The target is a DUF3305 domain-containing protein.

Target sequence: MQSETPESIPSQSSISDVQRVEKNEHQWPIQINLAVVEKQVGRWTSTQRELEGFQLQVTDNGKPHAILELYRDERTDYRFNLSSQNPMLFVVLDNHDELSLRPIVVTASQAVAGSFMDGDYLVLSKPIPLPIQAWMEAFIGRHGELLEVRRKKRKGAGRSSGK

Starting minibinder sequence: QRSDFRDFFSAEEREEFAEIFEEEFARMERDFQEEYEEFLSSPDPDPEELEEFLEEYRRRREHFEEILEFFRQQ

This is the structural model for those sequences.
Amino acid sequence: MQSETPESIPSQSSISDVQRVEKNEHQWPIQINLAVVEKQVGRWTSTQRELEGFQLQVTDNGKPHAILELYRDERTDYRFNLSSQNPMLFVVLDNHDELSLRPIVVTASQAVAGSFMDGDYLVLSKPIPLPIQAWMEAFIGRHGELLEVRRKKRKGAGRSSGK
Amino acid sequence: QRSDFRDFFSAEEREEFAEIFEEEFARMERDFQEEYEEFLSSPDPDPEELEEFLEEYRRRREHFEEILEFFRQQ
């Protein structure tokens, strides 16, 4: 049982240990394969954390895992991500403990990941596994709001003269 | 062919996804057609904006086809 989400826990829940999160329409528990790697750069040894990938069926094996959660107000971010040449899933780590393998945030939103690019955090990424891509497409389709983003972008750029 | 949809999605989820994906694909085609017609009726269309629009559409279509292929591998 995971004791916390990637974001801070706002309060102790009165829902005791009766249940854990199971995969559903907007939450997918995934295993995050992280490693601490030592690399030699010249005569120096440097320690860095690497994201090796994801496992989509979580087992109780002590490895780091997190809940990938989708939010309706982030759907334009997911569409942007999925339509890029290389759709990426982002993992955020605390930069104060360079050996910690505990994810703070896992997100499919580039905007959310970008909000952690301030030096207190390390942001890593890997391609979104195809089953998760399909799950995200179903989420977007189920909630159906994408057209207004394209129209607003065109209106904003429509006054730029003849390129 | 390594993993299939059954590893991650129930038969009920697969049926729901098929319905959603068919509607999404049809909507994408209609949205493309409408926006393309707007470009063609513009009094001074920007060729670079048109090219960017067509490239975005190509990427979205390719992405959707990849998901449909993965979904339909029984």

All structures and binding outcomes here are computed predictions, not measurements.

## Trial 1

The binder swaps F8L, E13R, E49D and I67V send computed binding far down from the starting design. The variant has no reliable placement on the target. Originally, F8 lies against target W28, L56, Q57 and P131, E13 forms a salt bridge with target K23, and I67 meets target A134. Smaller hydrophobic side chains and a reversed charge could all hurt, but their effects cannot be separated.

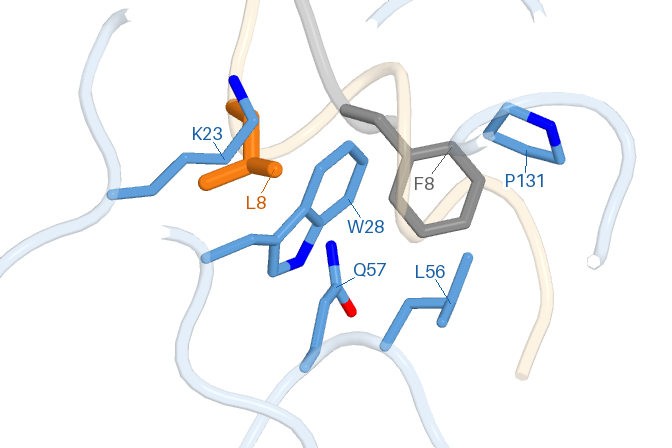
F8L, with the variant laid onto the earlier pose, shows the old side chain in gray, the new one in orange and target K23, W28, L56, Q57 and P131 in blue. Here and below, any dashes link polar atoms that lie close in one sampled model; the text counts only contacts that most of the models share.

## Trial 2

With F5Y, E24Q, R60M and E66R, the modelled interaction gets stronger, and this variant becomes the incumbent. Binder R60 sat close to the like charge of target R79. The uncharged M60 rests against R79 and S83, plausibly relieving repulsion. Y5 trades target A134 for L130 and P131, Q24 stays against target G141 without the old hydrogen bond to its backbone, and R66 only grazes target L130 and Q133. The gain belongs to the set as a whole.

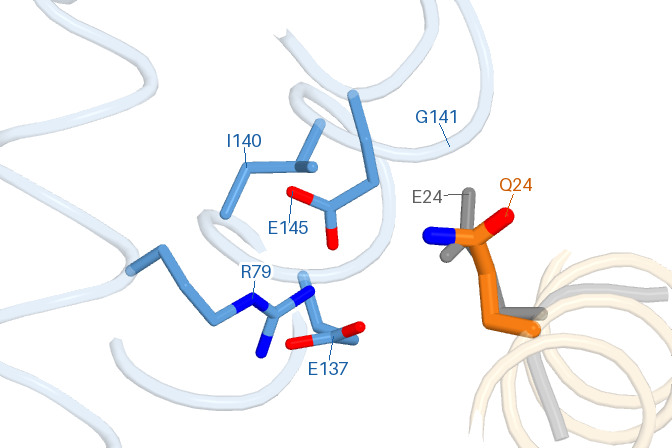
E24Q is shown with target R79, E137, I140, G141 and E145.

## Trial 3

F8M, F17D, Q24K and F53E together underperform the incumbent in silico. The pose shifts, and M8 lacks the contacts F8 made with target L56 and P131, along with its backbone hydrogen bond to K23. D17 and K24 form salt bridges with target R142 and E145, respectively, though K24 also nears the positive R79. The new charge pairs may not make up for the lost aromatic packing.

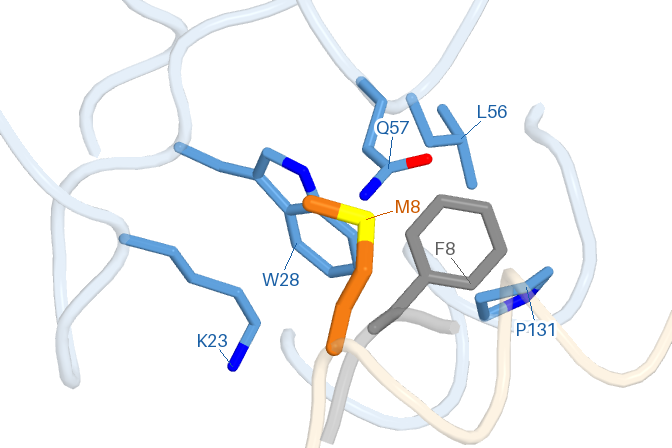
F8M is shown with target K23, W28, L56, Q57 and P131.

## Trial 4

Computed binding drops sharply with F9E, D31F, E35S and E56D. Binder F9 nestles among target K23, W28, P131 and W135, whereas E9 merely brushes K23. The pose moves, and neighboring F8 loses W28. A carboxylate is a poor match for this largely hydrophobic patch, which makes F9E a likely contributor. New contacts from F31 to target L147 and V149, and a salt bridge from D56 to target R150, do not rescue the variant.

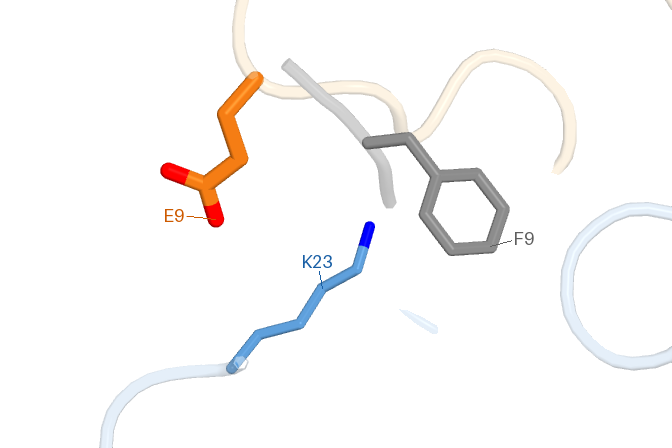
F9E is shown beside target K23, with the old binder laid onto the new pose.

## Trial 5

The swaps Y5I, E13K, P43V and F53H make the modelled interaction much weaker. I5 gives up the tyrosine's contacts with target L130 and P131. K13 loses the salt bridge to target K23 and sits near target R142, another positive charge. Binder positions 43 and 53 make no lasting contact before or after, so the first two swaps offer the more direct explanation.

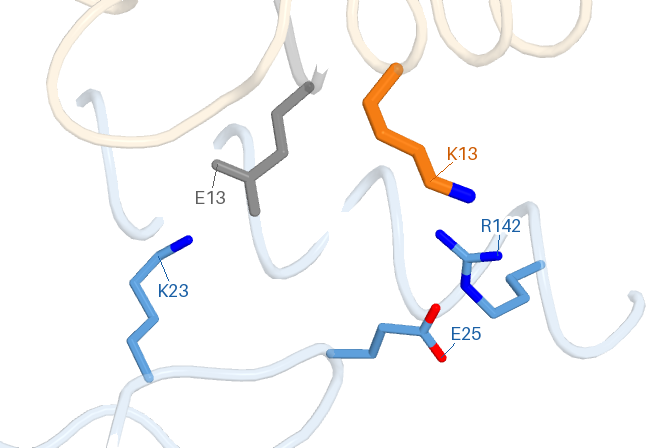
E13K is shown with target K23, E25 and R142.

## Trial 6

Computed binding goes down with D7E, F21W, F53H and E56R. Binder F21 lies across target A134, E137 and A138, but W21 holds none of these contacts, perhaps because the larger ring fits poorly. E7 also loses the backbone hydrogen bond that D7 made to target Q57. Neither H53 nor R56 engages the target consistently.

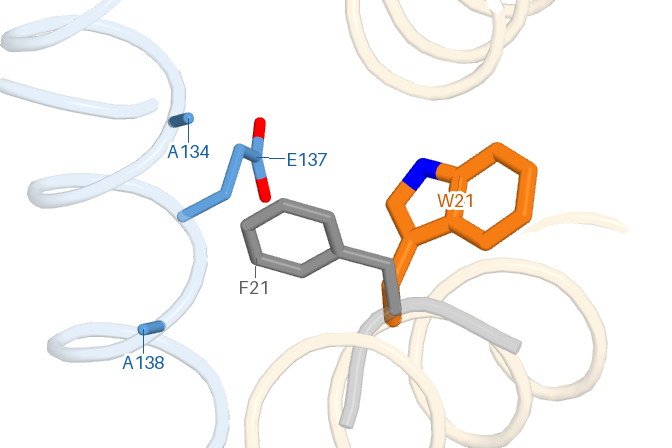
F21W is shown with target A134, E137 and A138.

## Trial 7

On its own, F64P underperforms in silico. The proline still meets target E137 and adds R79, but binder F21 loses target A134 and D7 loses its bond to Q57. Proline lacks the amide hydrogen that a helix needs, so distortion of the binder's second helix is a plausible cause.

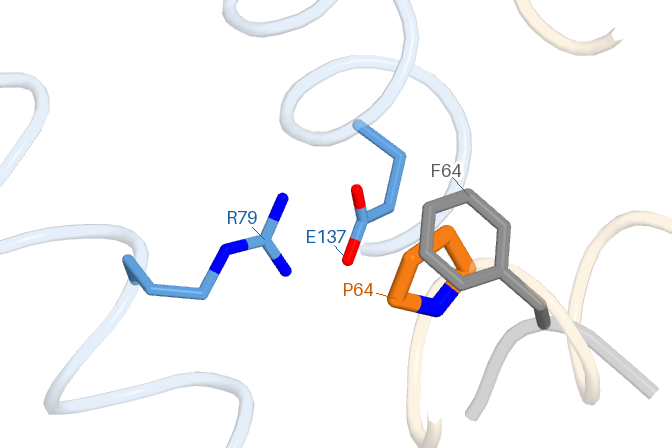
F64P is shown with target R79 and E137.

## Trial 8

E56K leaves computed binding about the same. Binder E56 only skims target S83 and R150, and K56 has no persistent contact. This peripheral position appears to tolerate a charge reversal.

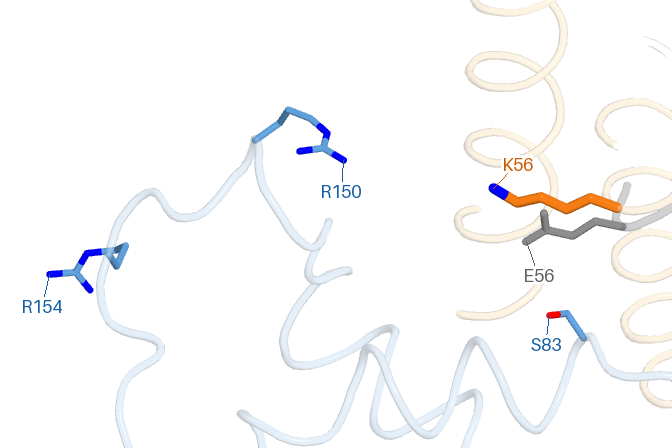
E56K is shown with target S83, R150 and R154.

## Trial 9

After E35I, the modelled interaction is essentially unchanged. The binder loses a salt bridge to target R154, and the isoleucine finds no replacement partner. That charge pair seems to contribute little, as is common for solvent-exposed salt bridges.

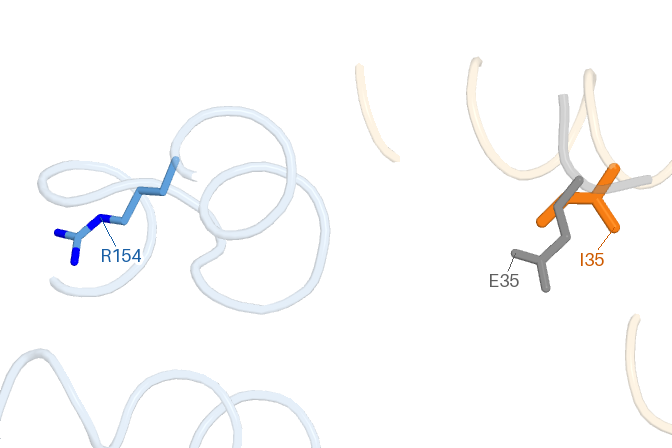
E35I is shown with target R154.

## Trial 10

Combining D7E, F17P, R59Q and I67K underperforms by a wide margin in silico. The model finds no dependable pose. In the incumbent, F17 and I67 cover target A138 and A134, R59 donates a hydrogen bond to the backbone of target S83, and D7 bonds to Q57. A proline within the first helix and a charge facing alanine are both plausible liabilities, though neither is tested alone.

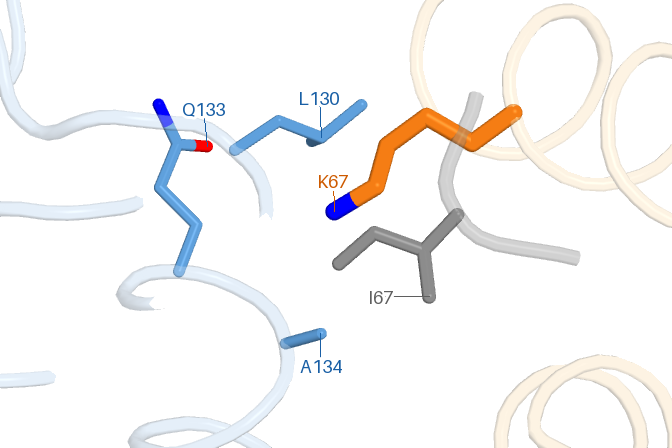
I67K is shown with target L130, Q133 and A134, the variant laid onto the earlier pose.

## Trial 11

E13V, D31N, E56K and F70V bring computed binding steeply down. V13 cannot form the salt bridge with target K23, and V70 no longer reaches target L130 as the phenylalanine did. K56 now lies near the like charge of target R151, but this swap was neutral alone, and binder position 31 stays clear of the target. Suspicion therefore falls mainly on E13V and F70V.

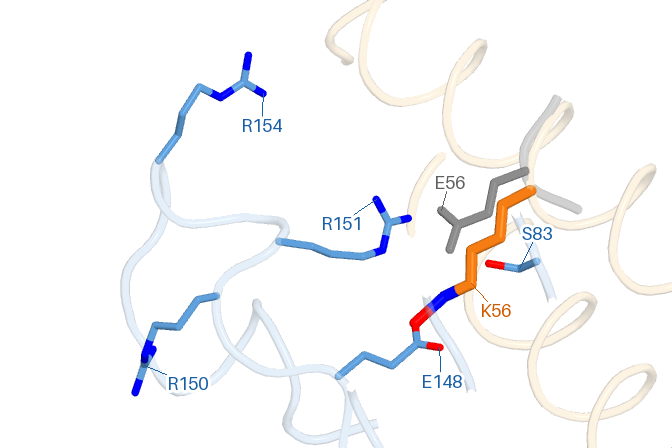
E56K is shown with target S83, E148, R150, R151 and R154.

## Trial 12

F21L performs on a par with the incumbent in silico. Leucine keeps target E137 but lets go of A134 and A138, while binder F17 picks up target A134 and W135. This compensation may explain why a smaller hydrophobic residue is tolerated here.

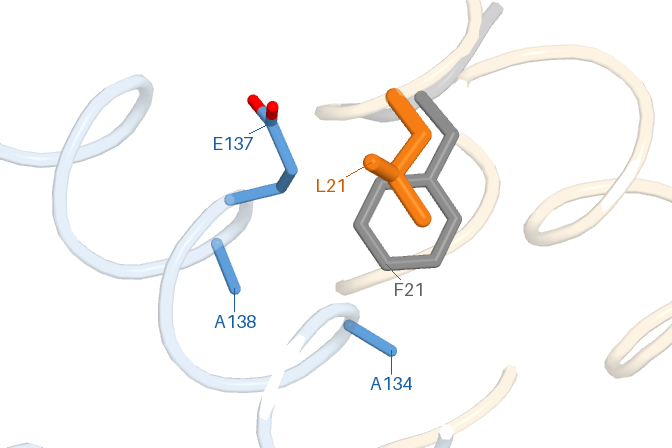
F21L is shown with target A134, E137 and A138.

## Trial 13

The modelled interaction gets weaker with R66Y. The tyrosine settles against target L130, which the arginine only grazed, and binder F71 gains target A134. These added contacts do not explain the decline.

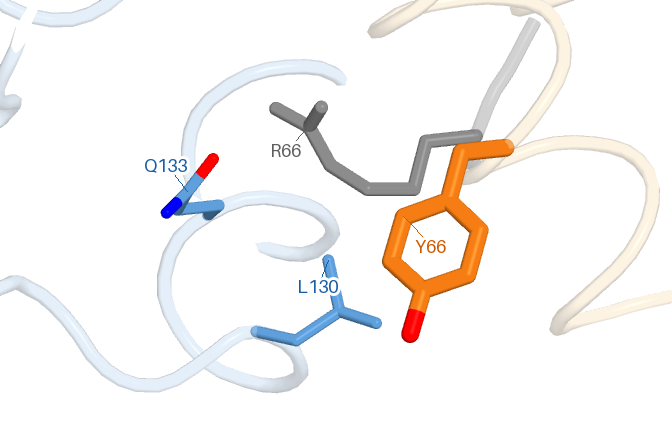
R66Y is shown with target L130 and Q133.

## Trial 14

F53L outperforms the incumbent in silico and is carried forward. Neither side chain has a stable contact with the target. Binder F71 gains target A134, but that also happens in several losing variants, so the contacts leave the gain unexplained. An indirect effect on the binder's own packing is possible.

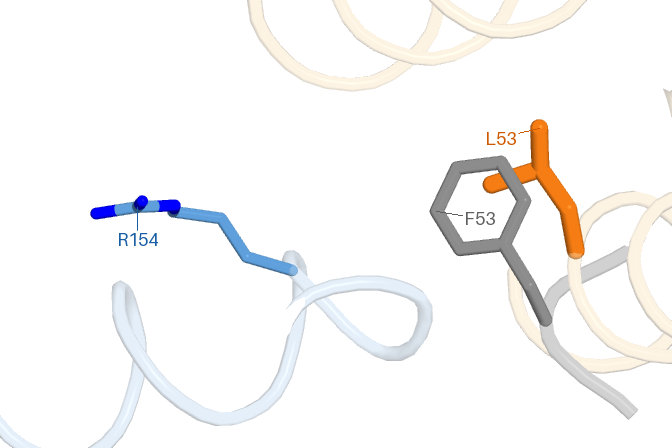
F53L is shown with target R154.

## Trial 15

Against the new incumbent, R66N lowers computed binding. The asparagine makes only slight contact with target L130. Elsewhere, binder H63 gains a hydrogen bond to target Q133, but D7 loses its bond to Q57 and E13 its salt bridge to K23. Since tyrosine also underperforms here, arginine's charge or helix-forming tendency may matter more than its direct contacts.

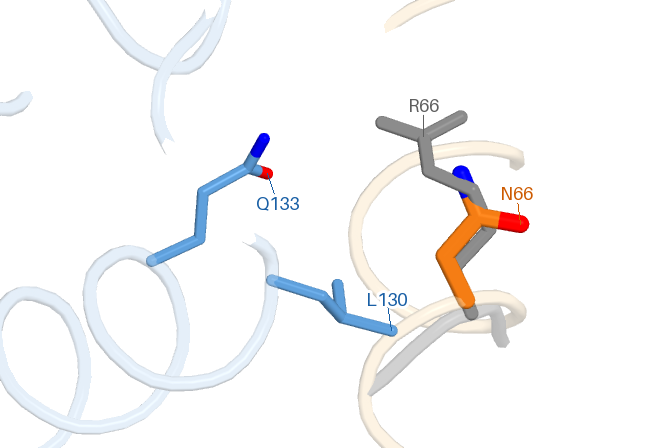
R66N is shown with target L130 and Q133.

## Trial 16

H63T makes the modelled interaction far weaker. Binder H63 leans on target L82 and forms a hydrogen bond with E137, whereas the short threonine only brushes Q133. Binder I20, I67 and F70 also lose target A138, E137 and L130, respectively. The histidine's reach and hydrogen bonding appear to help seat the binder.

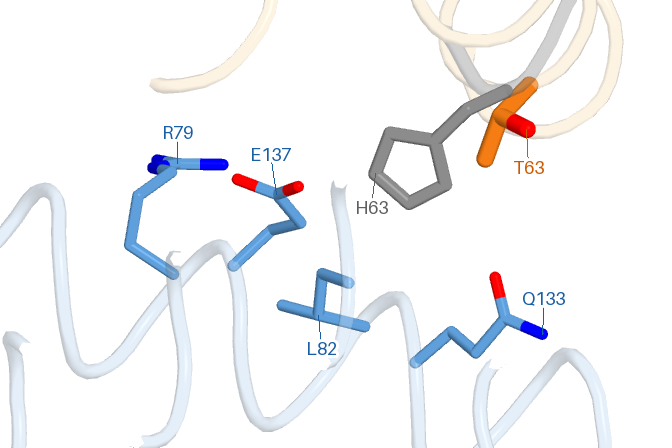
H63T is shown with target R79, L82, Q133 and E137.

## What the predictions favor

The best design comes from trial 14 and carries F5Y, E24Q, F53L, R60M and E66R. It far outperforms the starting design in silico, with a confidently predicted interface.

Final sequence: QRSDYRDFFSAEEREEFAEIFEEQFARMERDFQEEYEEFLSSPDPDPEELEELLEEYRRMREHFERILEFFRQQ

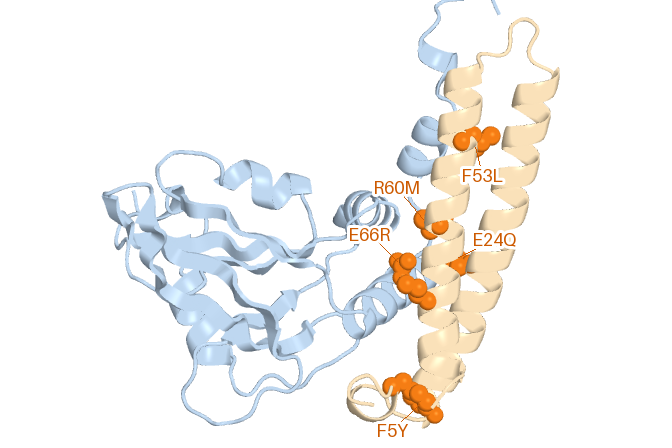
The final complex shows the target in pale blue, the binder in pale orange and the side chains that differ from the start as orange spheres.

The predictions favor broad hydrophobic coverage. Binder F8 and F9 sit on the target patch around W28 and P131, while F17, I20, F21, F64, I67, F70 and F71 cover the target helix from L130 to G141. The evidence for keeping the rings at 8, 9, 17 and 70 comes from combined swaps. Position 21 accepts leucine, while tryptophan loses its contacts.

Among polar residues, the clearest preference is for binder H63 facing target L82 and E137. Acidic side chains at binder 13 and 16 complement target K23 and R142, and every variant that replaces E13 underperforms in silico, always alongside other swaps. The favored design also has an uncharged methionine at 60 beside target R79, arginine at 66 and leucine at 53, although contacts do not account for the last two. Binder positions 35 and 56 appear more permissive.

The predictions argue against prolines within the helices, charges on the hydrophobic patches and a short side chain such as threonine at 63. An added contact or salt bridge does not by itself raise computed binding.